# Designing a nanobody against excinuclease ABC subunit C

The target is bacterial excinuclease ABC subunit C, possibly a single domain of it.

Target sequence: MSEALKEEAREILETLSLTSFESCYPLSRDFETVPSNPGFYAFRHRRKGILYIGIGNNLRRRFRNGHKALSWAFVDRLDSDDVRIAIVEMGRRTPLEVEYLETRMIQSARPGYNTRMK

Starting nanobody, numbered sequentially: QVQLVESGGGLVRPGGSLRLSCAASGSTFIFARMGWYRQAPGKQRELVARIRLSGYTKYADSVKGRFTISRDNAKNAVYLQMNSLKPEDTAVYYCNAYNLYPRTREYWGQGTQVTVSS

In silico complex, binder last:
């Protein structure tokens, strides 16, 4: 059962991690270039790698409404030109599959903003 | 539009070697997975080898130890080094690429003939 999902989580995480930074979506004033589709996403830093992994049913709206991980990037004084967004569309995956995939990817990558403690 | 173009096929004696190449044109994306499938006359198409973006590989049992898959992400290319060829390796070999970014898509090449004969 989960063997295929484990492999899929690896493929998605690799895509989120290793898509060239220049191909990722730049931070824009209203995220106009980001699709409004459901998806998995990662906030990518040019040098630090993945800062945060998440999911959303409308990615553009999710980011336009304010995102805590981007607030952390601002607090940490990261240059907005050095942060971009990698996206993988959710497709026809079930909610249970999506939850498993997200959890697996976060556990594997341990992004700093997902695990940040105060 | 993405096109996969195979090369390197041909006629070879048993025990010989061939190197297949496949280049993707029309894409600036990095594929989540690339691979080779083959189809012999009267048989179903079967996986030969595949390679993830990270470099992890999977081989069919019948070719393990004799074939080596590799990829060059900068060139959007995948290669199959085929050693110790046997008549049972005779088939049309198809390049395959699976993309998760920006959209989930699967691509196939036109195929290249490999014939292993005395």

Nothing here is measured: all structures and effects on binding are model predictions.

## The binder loops along the target helix

What happens with A32I in CDR1 and L53D in CDR2?

Result: The mutant scores far below the starting design and has no reliable pose. Binder A32 only grazes target T15, while binder L53 rests against target L18. Isoleucine may crowd the first site, and aspartate puts a charge beside a hydrophobic residue, but either substitution could be responsible.

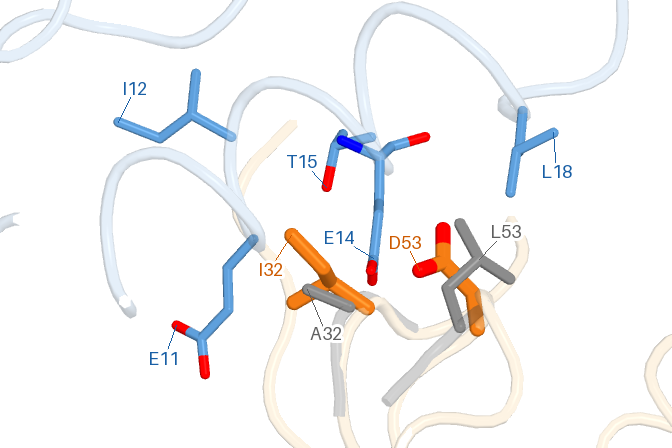
A32I and L53D laid onto the starting pose near target E14, T15 and L18, with old side chains gray, new ones orange and target residues blue. Each close-up shows one of several predicted models, with close polar atoms joined by dashes; only those that persist from model to model count as bonds in the text.

What does Y98R do in CDR3?

Result: It scores above the starting design and becomes the working design. The tyrosine hardly reaches target E11, whereas arginine forms salt bridges with target E8 and E11. That match to an acidic helix probably outweighs having target R93, another positive charge, nearby. Binder P102 and T104 also gain hydrogen bonds to target E89 and R93, respectively.

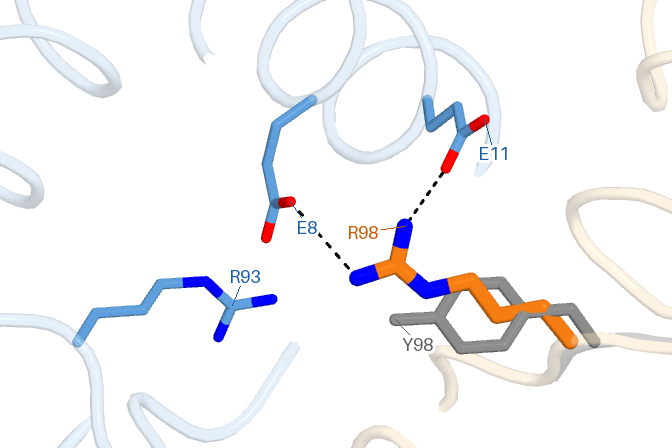
Y98R with target E8, E11 and R93.

## CDR3 and its neighbouring loops

How do L100T and R103A, both in CDR3, fare together?

Result: The pair scores far below the working design, with no dependable placement. Binder L100 nestles among target E11, I12, T15 and V88, and binder R103 lies against target E89. Both replacements are shorter, so either could leave a gap.

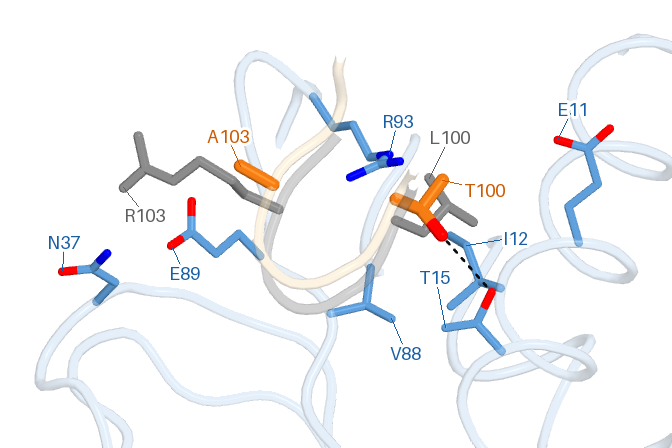
L100T and R103A near target I12, T15, V88 and E89.

What about L100I alone?

Result: This mutant also scores far below the working design, and the model cannot settle on a pose. Isoleucine matches leucine in size and is also hydrophobic, but it branches right next to the backbone, as threonine does. The site between target I12 and V88 seems to select for shape.

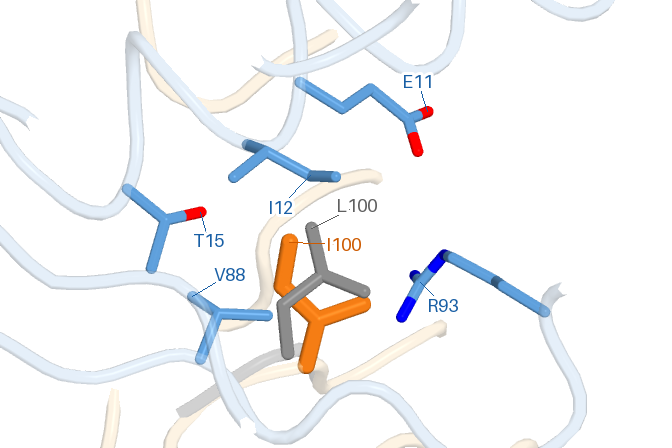
L100I with target E11, I12, T15 and V88.

What follows from R33W in CDR1 with L53F in CDR2?

Result: The mutant scores far below the working design and cannot be placed with confidence. Tryptophan cannot make binder R33's salt bridge to target E11, and phenylalanine adds bulk beside target L18. The lost charge is a plausible cause, though it is not tested alone.

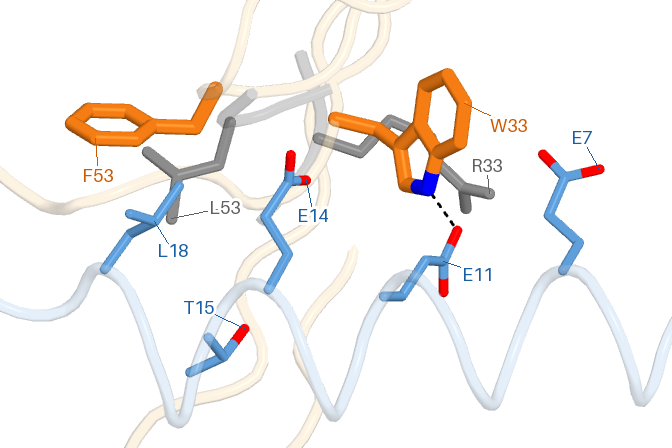
R33W and L53F near target E11, E14 and L18.

How does T104Y, further along CDR3, compare?

Result: It scores far below the working design, leaving the pose uncertain. Binder T104 hydrogen-bonds to target R93. Tyrosine keeps a hydroxyl but holds it at the end of a large ring, which may be too much for this spot.

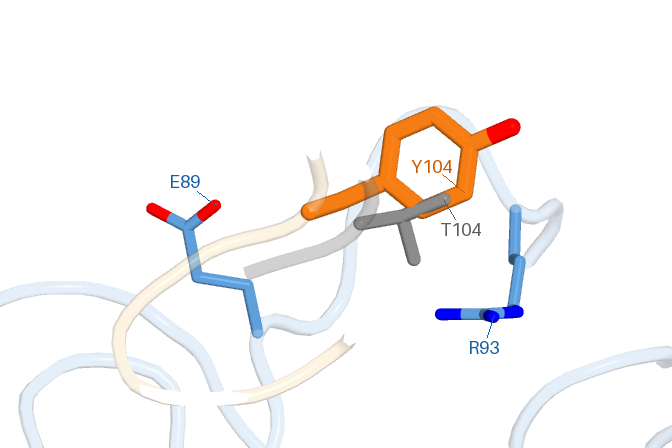
T104Y with target E89 and R93.

What if S54K in CDR2 accompanies L100T?

Result: The combination scores far below the working design, and no convincing pose emerges. Binder S54 hydrogen-bonds to target E14 through both backbone and side chain. Lysine complements that glutamate's charge but is much longer than serine. Threonine at binder position 100 is again a suspect, so lysine's own effect is unknown.

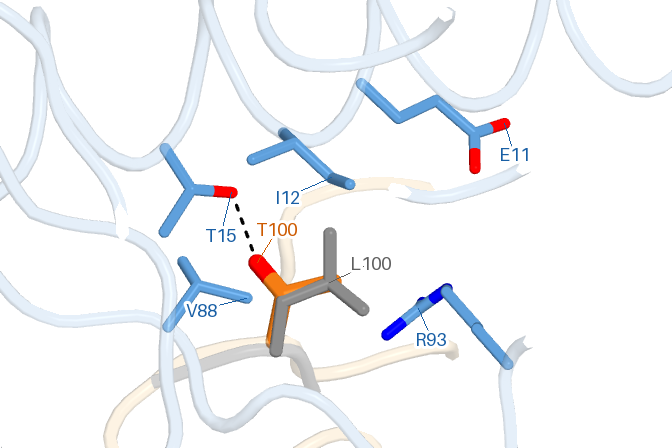
L100T with target E11, I12, T15 and V88.

Where do F29L in CDR1 and L100M lead?

Result: The mutant scores above the working design and replaces it. Binder position 29 has no consistent target contact before or after. Methionine, flexible and unbranched, keeps leucine's contacts with target E11, I12, T15 and V88. The contacts do not explain the gain.

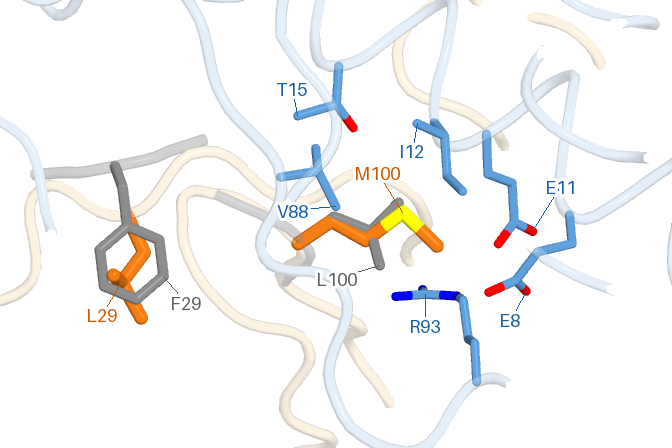
F29L and L100M, with target E11, I12, T15 and V88.

What comes of N99R in CDR3 together with the reversion M100L?

Result: This scores above the working design, and both substitutions carry forward. Neither asparagine nor arginine at binder position 99 steadily touches the target, and leucine meets the same residues as methionine. Elsewhere, binder R52 gains contact with target E7 and E11, while binder P102 loses its backbone hydrogen bond to target E89. Added positive charge may suit this acidic surface, but neither substitution can be credited alone.

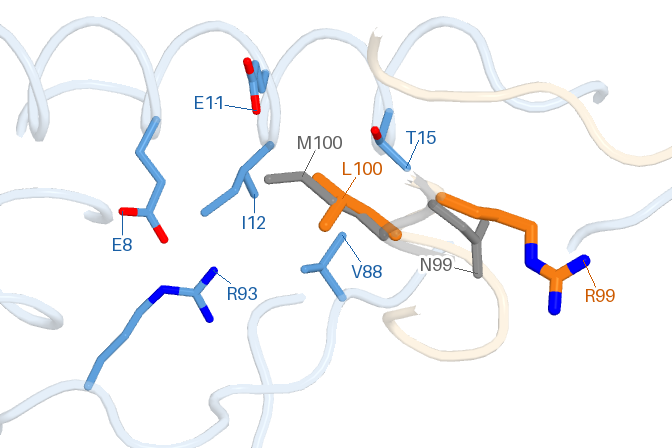
N99R and M100L near target E8, E11, I12 and V88.

What is the effect of R103M in CDR3?

Result: It scores below the working design. Arginine lies against target E89, whereas methionine only brushes it, and the backbone hydrogen bond from binder T104 to that glutamate disappears. A looser hold on this target strand probably explains the drop.

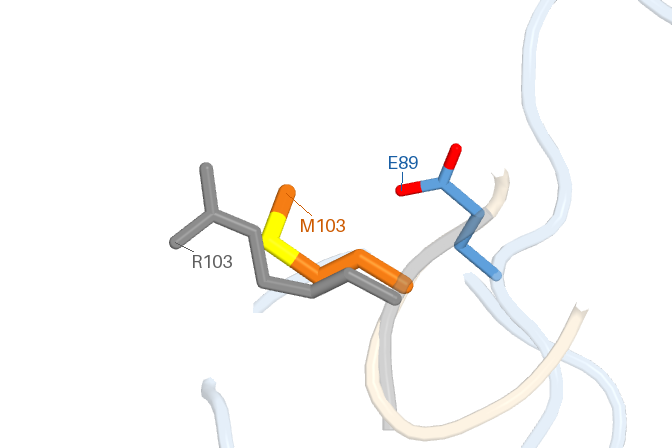
R103M with target E89.

## CDR2 and the CDR3 contacts

How does S54Y in CDR2 fare?

Result: The mutant scores below the working design. Tyrosine touches target E14 and L18 but gives up serine's hydrogen bonds to E14. The added surface apparently fails to repay that loss.

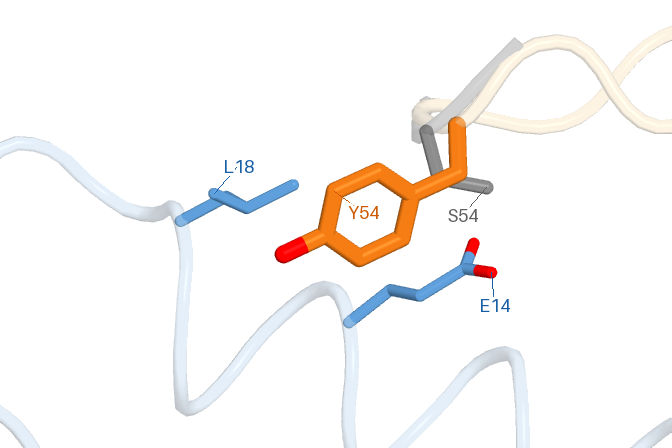
S54Y with target E14 and L18.

What happens when R52N joins L53F in CDR2?

Result: The pair scores about level with the working design, which stays. Binder R52 forms salt bridges with target E7 and E14 but sits near the positive target R10. Asparagine instead hydrogen-bonds to E14, and binder R50 takes over the bridge to E7. Phenylalanine keeps the contact with target L18, which suggests R33W was the larger problem in the earlier pairing.

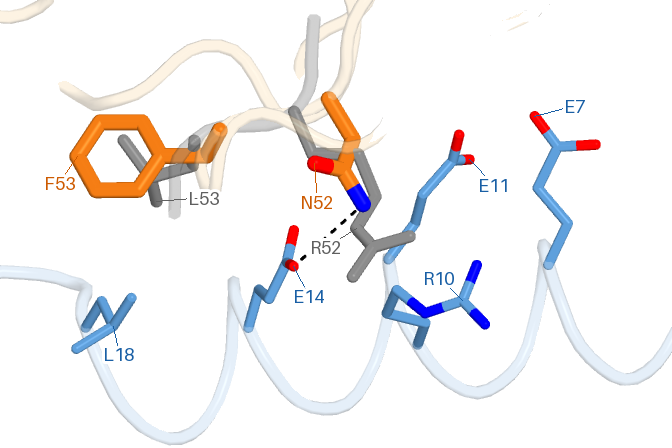
R52N and L53F with target E7, R10, E14 and L18.

And L100H with R103V in CDR3?

Result: The score is roughly unchanged, and neither substitution is kept. Histidine, which does not branch next to the backbone, retains leucine's contacts and adds a hydrogen bond to target E11. Valine stays against target E89, so close contact may matter more than charge at binder position 103, although the two substitutions could offset each other.

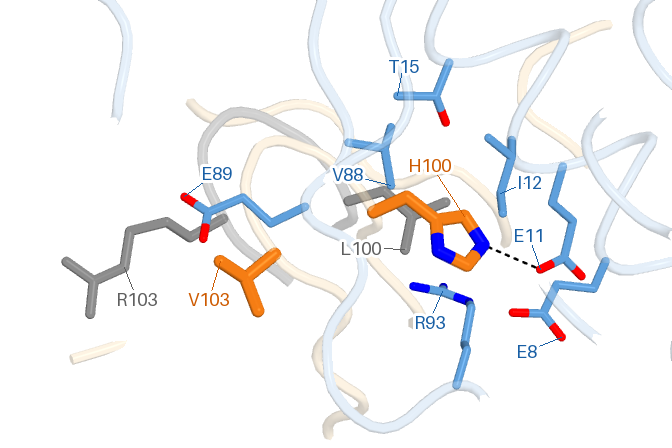
L100H and R103V with target E11, I12, V88 and E89.

What do R52L and L53P do to CDR2?

Result: Together they score below the working design. Leucine touches target R10, E11 and E14 without making salt bridges, although binder R50 again pairs with target E7. Proline scarcely reaches target L18 and restricts the loop's backbone. Either substitution could account for the decline.

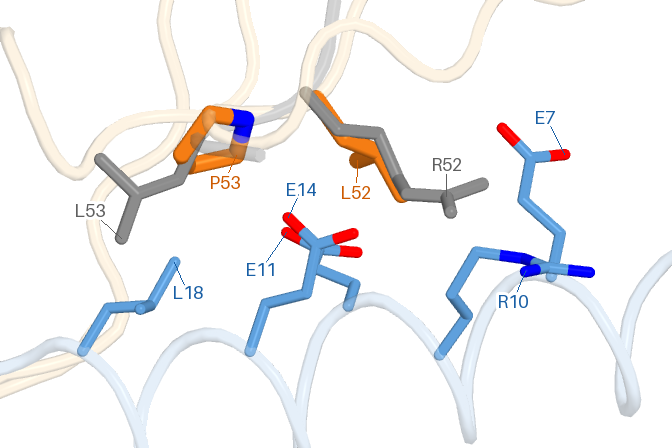
R52L and L53P with target R10, E11, E14 and L18.

How does R52Q behave on its own?

Result: It scores about the same as the working design and is not adopted. Glutamine trades arginine's salt bridges for hydrogen bonds to target R10, E11 and the backbone of E7, while binder R50 bridges to E7. A neutral polar residue seems sufficient, perhaps partly because it avoids repelling R10.

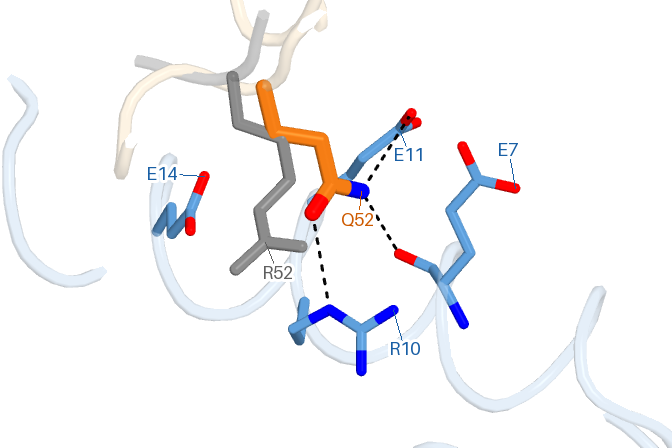
R52Q with target E7, R10, E11 and E14.

## The CDR3 tip and the interface rim

What is the outcome of L53R in CDR2 with Y101S in CDR3?

Result: This mutant scores below the working design. Arginine keeps contact with target L18 and also reaches E14. Binder Y101 spreads across target T19, S23, Y25, A86 and I87, whereas serine makes only a hydrogen bond to the backbone of I87. Losing the ring is the likelier cost, though it is not isolated.

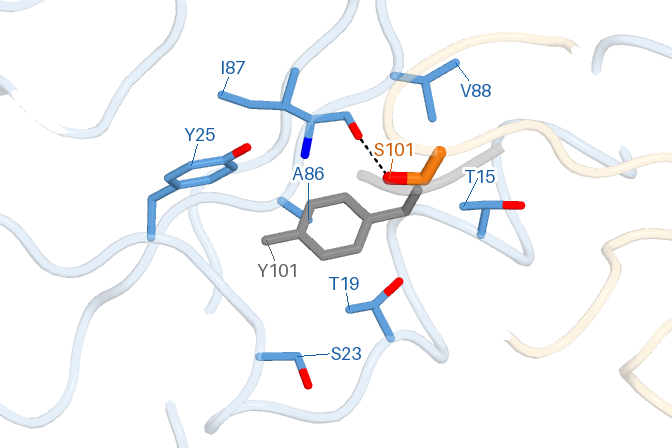
Y101S with target T19, S23, Y25, A86 and I87.

What about I30S in CDR1 with Y101F?

Result: The mutant scores above the working design and takes its place. Serine gives up binder I30's faint contacts with target L18 and T19. Phenylalanine covers the same patch as tyrosine without the hydrogen bond to the backbone of target S23. The hydroxyl thus looks dispensable, but the contacts do not show which substitution brings the gain.

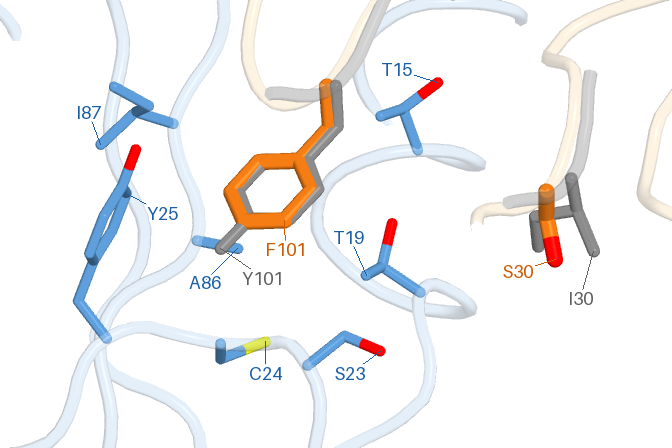
I30S and Y101F, with target T19, S23, Y25, A86 and I87.

## What this target wants

The best design carries F29L, I30S, Y98R, N99R and Y101F. It scores far above the start, with a confidently predicted interface.

Final sequence: QVQLVESGGGLVRPGGSLRLSCAASGSTLSFARMGWYRQAPGKQRELVARIRLSGYTKYADSVKGRFTISRDNAKNAVYLQMNSLKPEDTAVYYCNARRLFPRTREYWGQGTQVTVSS

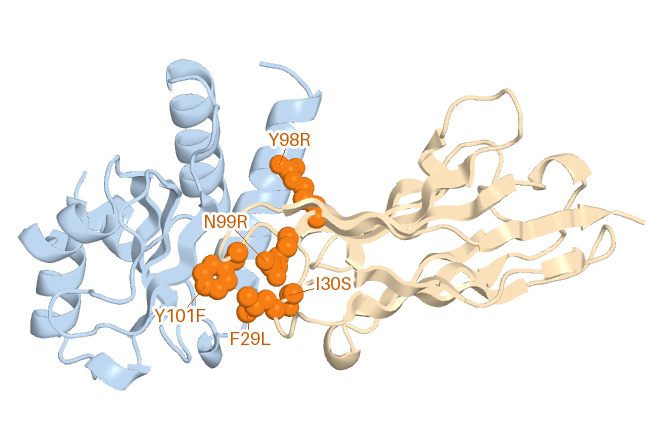
The final complex, with the target pale blue, the binder pale orange and side chains that differ from the start as orange spheres.

The predictions favor positive charge facing target E11, supplied by binder R33 and R98. Against target I12, T15 and V88, they favor leucine at binder position 100, with methionine and histidine accommodated in paired substitutions. Binder position 101 suits an aromatic ring over target Y25 and I87. Along the target strand, the model prefers a residue at binder position 103 that stays against E89, as arginine does, followed by the small, polar T104.

In CDR2, the predictions favor arginine or a neutral polar residue at position 52, a hydrophobic residue at 53 against target L18, and serine at 54 to hydrogen-bond with target E14. They argue against branching next to the backbone at binder position 100, tyrosine at 54 or 104, and methionine at 103. Less certainly, since these come only from paired substitutions, they disfavor tryptophan at 33, aspartate or proline at 53, and removing the ring at 101.